# Side-chain swaps in a nanobody against an archaeal YhbY family protein

The target is a YhbY family RNA-binding protein from Archaea, or possibly one domain of it.

Target sequence: MSREFKPSVRIGKTGLTDGITEEIKGQLKSRILVKIKMNKGIYDREARIQIWEHLEQETGATLVMSRGNVGVLWLN

Starting nanobody (the binder), numbered sequentially along the chain: QVQLVESGGGLVQAGGSLRLSCAASGSISSIYDMGWYRQAPGKQRELVAAIEDDGTINYADSVKGRFTISRDNAKNTVYLQMNSLKPGDTAVYYCNLEDLARWDNPQYWGQGTQVTVSS

Structure prediction before any mutation:
Amino acid sequence: MSREFKPSVRIGKTGLTDGITEEIKGQLKSRILVKIKMNKGIYDREARIQIWEHLEQETGATLVMSRGNVGVLWLN
Amino acid sequence: QVQLVESGGGLVQAGGSLRLSCAASGSISSIYDMGWYRQAPGKQRELVAAIEDDGTINYADSVKGRFTISRDNAKNTVYLQMNSLKPGDTAVYYCNLEDLARWDNPQYWGQGTQVTVSS
């Protein structure tokens, strides 16, 4: 059965800042998976796709799950 | 399993007010967000208001200043206070809950409550 897997990073109305990107990179160094939540109602589908693509580029991680406002990055 | 029960819809004159409630029950995790969406005939479902697990709130531009979302975590209930209602607010209003603690991030929807604003 599923274990608890809580988001550890949030992306709010200020957007995907350099600070958030650096935080994600830092977490990926110590974790296999990082779960990221975008706050509801701020980003449409197109904007969310662009954020995930940018994060993959900047972190080198792969988006292995996304649903609504949530995604999971994996860096092997 | 999570069940959502909305209440508070109805018929109201333009300029009037309604308060919607949505109670969540079942196997609710420790962190979740809730929100209200609406769908008018012939239109796509749109977000009205969201309240995050940490209390952060977002509103659609069309309702800012008129609608207020709040939650009571002890009761797993979200409220939508709708003031200065306009005919354009007529829609079925749906409650949504997103469970943030599970890997697959499941979402749950209520059955909807009709809000009709007459001019």
């Amino acid at each position: 059965m599923s274990r608890e897997f809580k988001p550890s990073v949030r992306i709010g109305k200020t957007g995907l800042t350099d600070g958030i990107t650096e935080e994600i990179k830092g977490q990926l160094k110590s974790r296999i998976l990082v779960k990221i939540k975008m706050n509801k109602g701020i980003y449409d589908r197109e904007a969310r796709i662009q954020i995930w693509e940018h994060l993959e580029q900047e972190t080198g991680a792969t988006l292995v799950m996304s649903r609504g406002n949530v995604g999971v990055l994996w860096l092997n | 399993q999570v069940q959502l029960v909305e209440s508070g819809g109805g018929l109201v004159q333009a300029g009037g007010s309604l308060r919607l409630s949505c109670a969540a029950s079942g196997s609710i995790s420790s962190i979740y967000d809730m929100g209200w969406y609406r769908q008018a005939p012939g239109k796509q479902r749109e977000l009205v208001a969201a309240i995050e697990d940490d209390g952060t709130i977002n509103y659609a531009d069309s309702v800012k200043g008129r609608f207020t979302i709040s939650r009571d975590n002890a009761k797993n209930t979200v409220y939508l206070q709708m003031n200065s209602l306009k005919p354009g607010d007529t829609a079925v209003y749906y409650c949504n809950l997103e469970d943030l603690a599970r890997w697959d991030n499941p979402q749950y929807w209520g059955q909807g409550t009709q809000v009709t604003v007459s001019s």

All structures and outcomes here are computed rather than measured, so real binding may differ.

## The CDR3 tip and the edge of CDR2

Trial 1 swaps Trp103Phe in the binder's CDR3, and the predicted effect is neutral. The tryptophan lies against a hydrophobic patch formed by the target's Phe5, Leu33, Met65 and Val72. The smaller phenylalanine reaches all but Leu33, and elsewhere the binder's Asn96 loses its hydrogen bond to target Lys40. A single ring seems to cover enough of the patch, but offers no advantage, so the starting design remains the baseline.

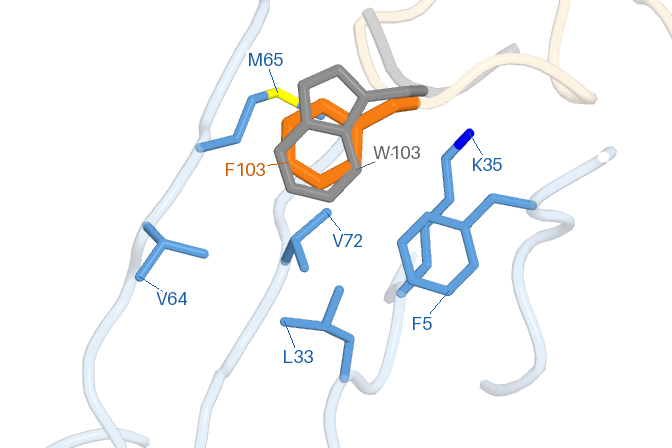
Trp103Phe beside target Phe5, Leu33, Met65 and Val72, with the old side chain in gray, the new one in orange and target residues in blue. Dashes in these pictures mark polar contacts in a single prediction; the text follows the consensus of the predictions, so the two can differ.

Trial 2, Asp104Ser, leaves the binder about as likely to bind, by the model. This CDR3 residue hydrogen bonds to target Arg67 through its backbone, and serine does the same. That probably explains why removing the negative charge matters so little. Asp104 stays.

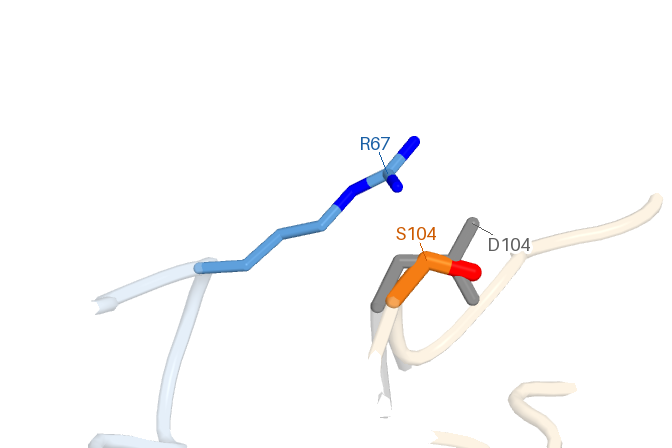
Asp104Ser next to target Arg67.

With Trp103Tyr in trial 3, the modelled interface neither improves nor deteriorates. Tyrosine touches the same target residues as tryptophan, including Leu33. Together with the phenylalanine result, this suggests that the patch accepts aromatic rings of different shapes. The baseline keeps Trp103.

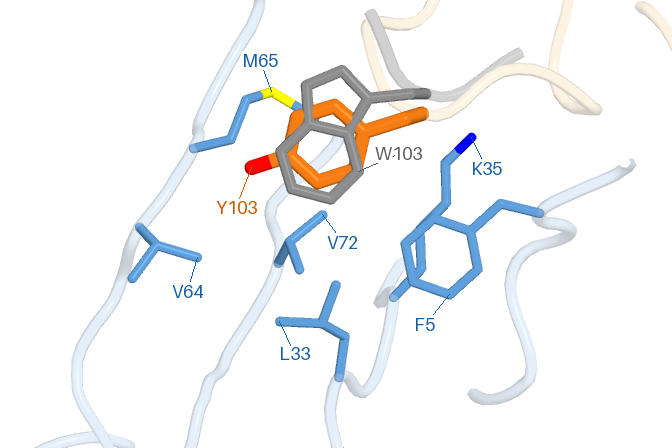
Trp103Tyr among target Phe5, Leu33, Met65 and Val72.

Trial 4 makes Asp53Tyr in CDR2, and the result is expected to be a stronger binder. The aspartate forms a salt bridge with target Arg10, whereas the tyrosine rests against target Lys37. The hydrogen bond from binder Asn96 to target Lys40 also drops out. Lysine has a long hydrocarbon stem, and covering it with a ring may be worth more than an ion pair that competes with water. Tyr53 enters the baseline.

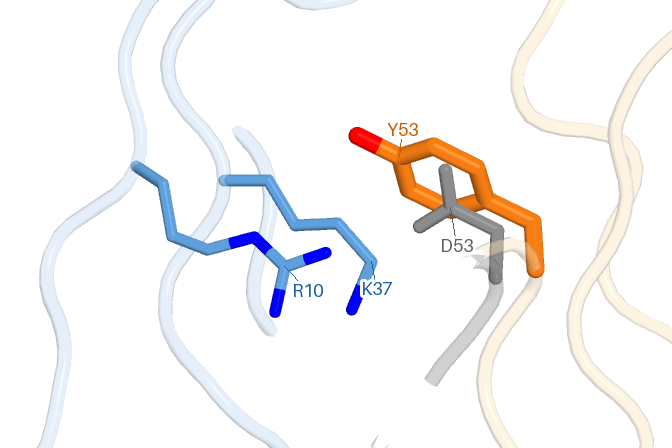
Asp53Tyr near target Arg10 and Lys37.

Trial 5 repeats Asp104Ser, now alongside Tyr53, and the predicted effect is again negligible. Either residue makes the backbone hydrogen bond to target Arg67, so the main chain still appears to do the work here. The swap is not kept.

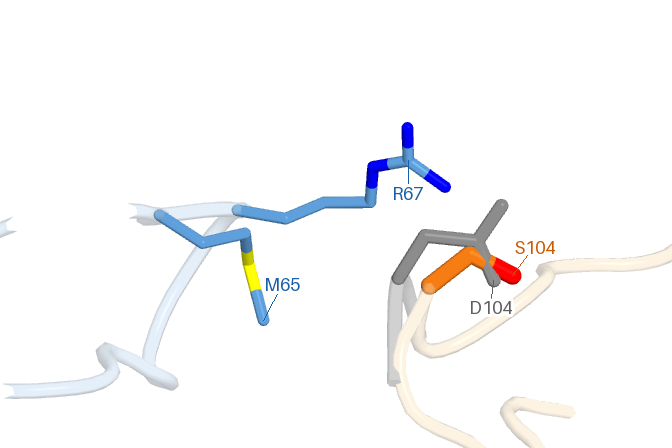
Asp104Ser with target Met65 and Arg67.

Trial 6 brings Trp103Tyr into the same baseline, with no real change in expected binding. Tyrosine once more takes over the contacts with target Phe5, Leu33, Met65 and Val72. The patch seems just as tolerant after the change in CDR2, and Trp103 remains.

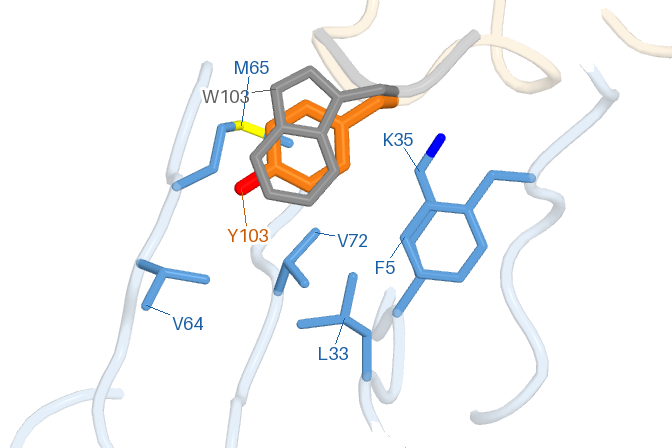
Trp103Tyr with target Phe5, Leu33, Met65 and Val72 around it.

## The target's N-terminal loop and basic face

In trial 7, Ser30Ala in CDR1 makes the design less likely to bind, by the model. The serine hydrogen bonds to target Glu4, while alanine has no lasting contact with the target. The hydroxyl is a natural donor for a carboxylate and probably helps hold CDR1 against the target's N-terminal loop. Ser30 is retained.

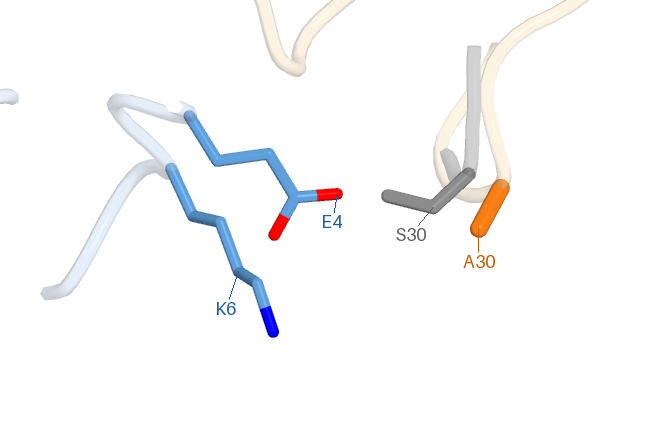
Ser30Ala near target Glu4 and Lys6.

Trial 8 tests Glu52His in CDR2, and the modelled interface deteriorates sharply. The glutamate forms salt bridges with target Arg10 and Lys37 and a hydrogen bond to the backbone of Lys40. Histidine hydrogen bonds to Lys37 and touches Asn39 and Lys40, but cannot replace the ion pairs. The binder's Asp33 also loses its salt bridge to target Lys40. A mostly neutral ring appears to be a poor substitute for an acid among these positive charges, and Glu52 stays.

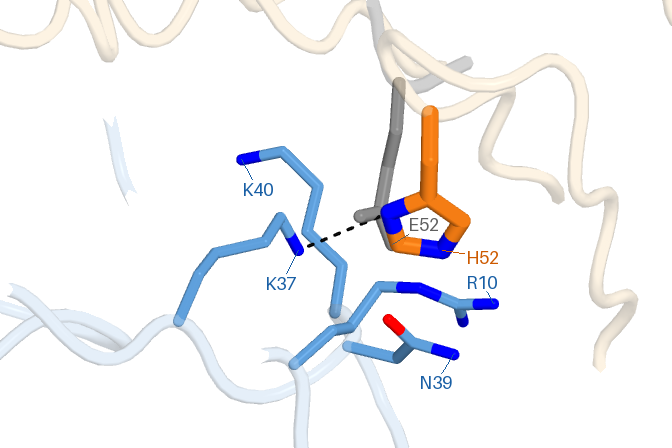
Glu52His among target Arg10, Lys37, Asn39 and Lys40.

For Ala101Gly in trial 9, the predicted effect is positive. This CDR3 alanine touches target Glu4 and makes a backbone-to-backbone hydrogen bond with Phe5. Glycine keeps only the hydrogen bond, and the binder's Asn105 loses its bond to target Lys35. These losses do not explain the gain, though glycine's wider range of backbone angles may let the loop settle with less strain. Gly101 joins Tyr53 in the baseline.

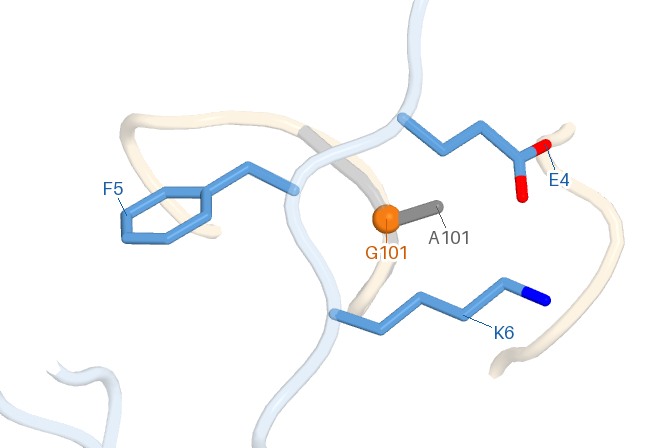
Ala101Gly beside target Glu4, Phe5 and Lys6.

## Along CDR2

Trial 10, Tyr53Arg, is expected to give a much weaker binder. The tyrosine's packing against target Lys37 disappears, and arginine finds no stable partner. A new salt bridge from binder Glu98 to that lysine does not compensate. Unlike aspartate or tyrosine, arginine brings a positive charge close to target Arg10 and Lys37, so repulsion is a plausible cause. The baseline holds on to Tyr53.

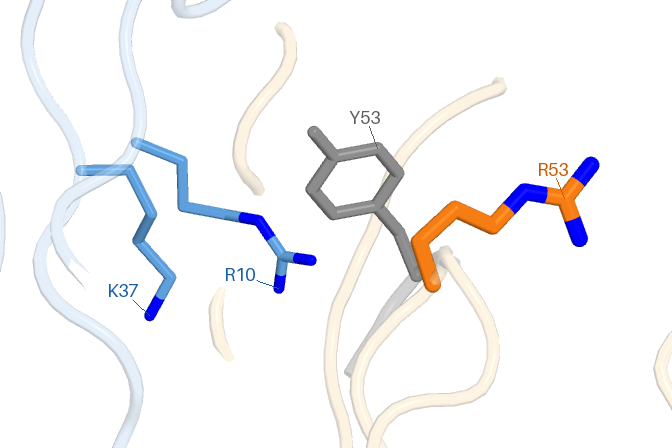
Tyr53Arg near target Arg10 and Lys37.

The swap in trial 11 is Asn58Gln, and its predicted effect is negative. Asparagine hydrogen bonds to the backbone of target Lys40 and Gly41. Glutamine merely leans on Lys40, as the binder's framework residue Leu47 now does too. Both side chains end in an amide, so the extra methylene probably puts that group out of position for bonding to the target's main chain. Asn58 is kept.

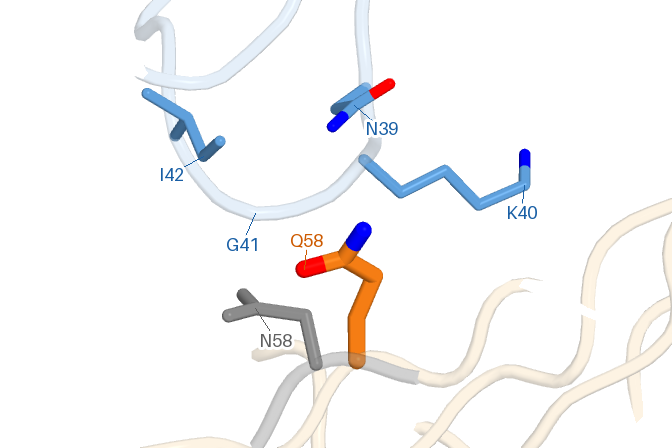
Asn58Gln along target Asn39, Lys40, Gly41 and Ile42.

Trial 12 introduces Asp54Asn, and the modelled interface improves. The aspartate's salt bridge with target Arg10 gives way to a glancing contact. Elsewhere, binder Leu47 comes to rest on target Gly41, and binder Glu98 gains hydrogen bonds to the side chain and backbone of target Asn69. The benefit may therefore be indirect, with release from Arg10 allowing the nanobody to seat a little differently. Asn54 is carried forward with Tyr53 and Gly101.

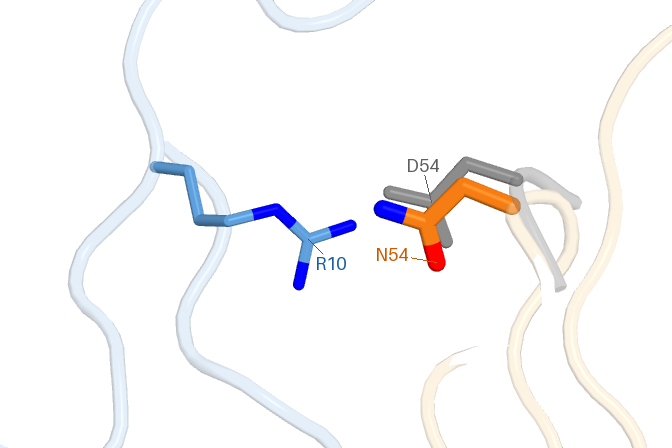
Asp54Asn next to target Arg10.

## Around CDR1, CDR3 and target Lys40

With Pro106Glu in trial 13, the design is less likely to bind, by the model. Proline only grazes target Arg67, and glutamate does no more, forming no salt bridge despite its opposite charge. The contacts leave the decline unexplained, although proline's rigid ring may help maintain the shape of CDR3. Pro106 remains.

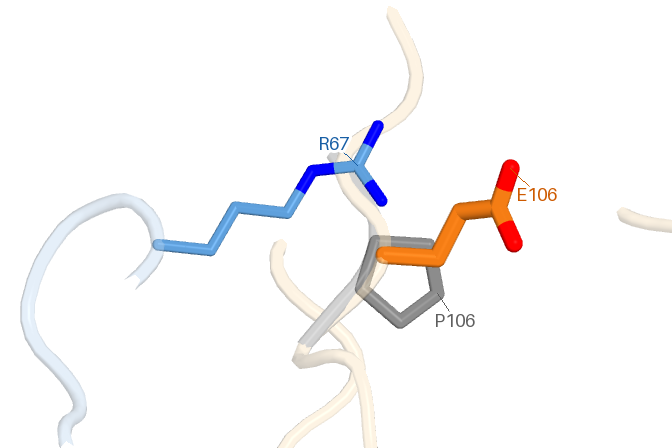
Pro106Glu near target Arg67.

Trial 14 places Ile31Tyr in CDR1, with a strongly negative predicted effect. Isoleucine sits against target Lys6, and tyrosine reaches Glu4 as well. Binder residues Asp33, Tyr53 and Asn105 gain contacts with target Lys40, Arg10 and Arg67, respectively. However, binder Leu47 leaves target Gly41, Asn96 loses its hydrogen bond to target Lys40, and Glu98 loses its bond to the backbone of target Asn69. Such scattered changes suggest that the bulky ring shifts the whole binder into a poorer fit. Ile31 stays.

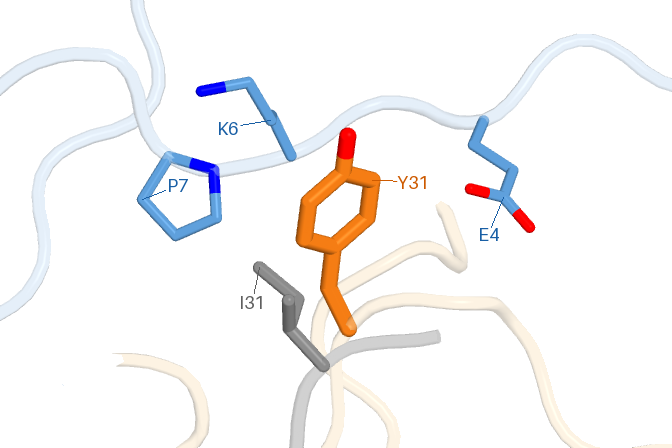
Ile31Tyr beside target Glu4, Lys6 and Pro7.

After Asn105Pro in trial 15, the design is expected to be a far weaker binder. This CDR3 asparagine hydrogen bonds to the backbone of target Arg67 and touches Val70. Proline keeps Val70, adds Met65 and bonds to Arg67 through its own backbone, so the contacts alone hardly account for so large a drop. Proline cannot donate a hydrogen bond, and placing it directly before Pro106 may force an unfavorable loop shape. The baseline retains Asn105.

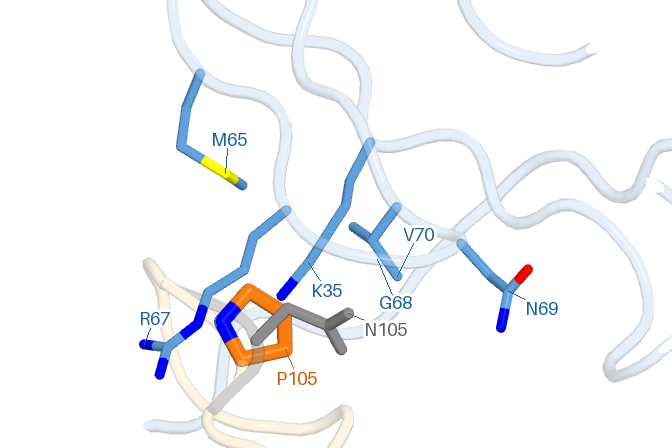
Asn105Pro with target Lys35, Met65, Arg67 and Val70 nearby.

Trial 16 swaps Met34Gln in CDR1, and the modelled interface deteriorates. Methionine scarcely reaches target Lys40, and glutamine makes no consistent contact. Binder Leu47 and Glu98 lose their packing against target Gly41 and Asn69, respectively. This position usually points into a nanobody's core, so a polar amide may disturb the support beneath the binding loops. Met34 is kept.

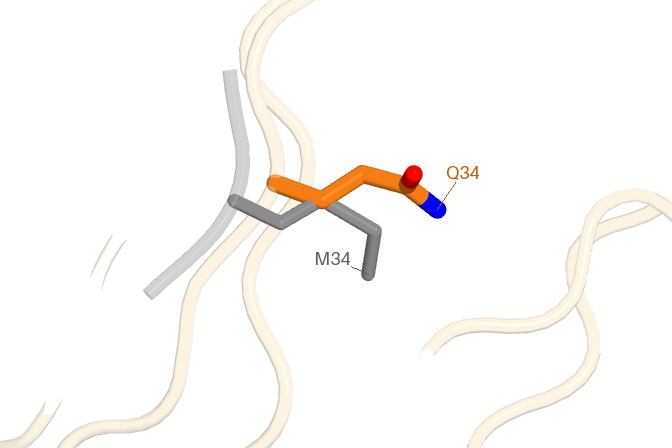
Met34Gln, with no target residue close enough to be drawn.

Trial 17 makes Ala50Glu in CDR2, leaving the design much less likely to bind, by the model. Alanine lies against target Lys40, and glutamate adds a salt bridge to that contact. Binder Asn105 also gains a hydrogen bond to target Lys35. In exchange, binder Asp33 stops packing on target Lys40, Leu47 comes away from target Gly41, and Glu52 loses its salt bridge to target Lys37. A larger, charged side chain probably crowds a site already rich in acids. Ala50 stays.

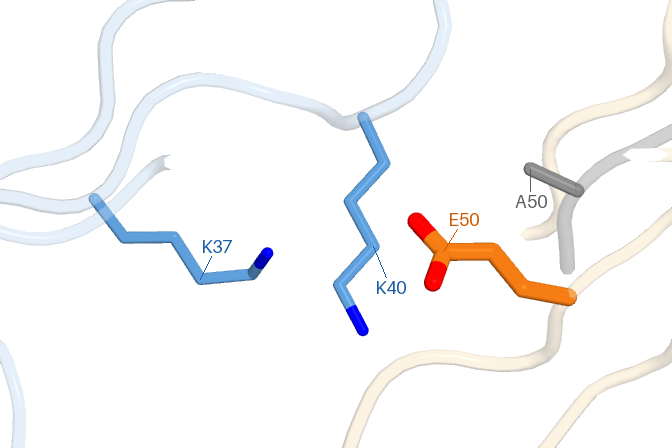
Ala50Glu near target Lys37 and Lys40.

## The complex as a whole

The best design carries Asp53Tyr+Asp54Asn+Ala101Gly. It is expected to be a much stronger binder than the starting nanobody, and its interface is predicted with confidence.

Final sequence: QVQLVESGGGLVQAGGSLRLSCAASGSISSIYDMGWYRQAPGKQRELVAAIEYNGTINYADSVKGRFTISRDNAKNTVYLQMNSLKPGDTAVYYCNLEDLGRWDNPQYWGQGTQVTVSS

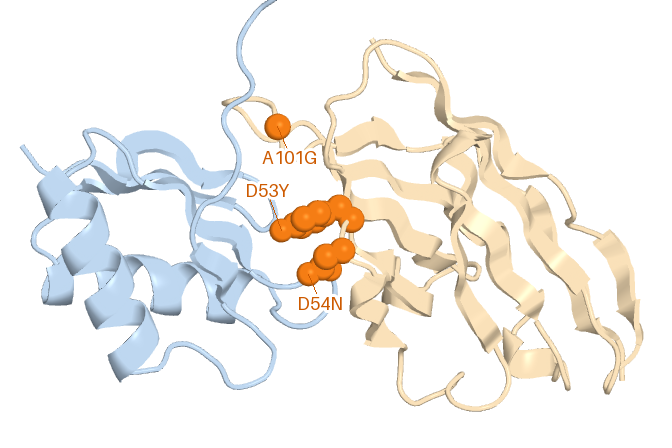
The final complex, with the target in pale blue, the binder in pale orange and the side chains that differ from the start as orange spheres.

## What this target wants from a binder

The predictions favor well-placed acids against the target's Arg10, Lys37 and Lys40. Binder Glu52 pairs with Arg10 and Lys37, supported by Asp33 at Lys37 and Glu98 at Lys40, although those two acids are not swapped here. More negative charge is not automatically better: the model prefers tyrosine at binder position 53, neutral asparagine at 54 and small alanine at 50. Asn58 appears to have the right length to bond with the target's backbone around Gly41.

In CDR3, an aromatic ring at position 103 covers the target's Phe5, Leu33, Met65 and Val72, with tryptophan, tyrosine and phenylalanine faring about equally. The binder's backbone at positions 100 to 102 and 104 bonds to target Phe5, Lys35 and Arg67. The predictions favor glycine at 101, asparagine at 105 and proline at 106, and accept either aspartate or serine at 104. In CDR1, they favor Ser30's hydroxyl for target Glu4, the compact Ile31 against target Lys6, and a hydrophobic Met34.

The largest predicted penalties come from removing the acid at binder position 52, or from introducing arginine at 53, glutamate at 50, tyrosine at 31 or proline at 105. In these models, a new contact is a poor bargain when it unsettles the fit around it.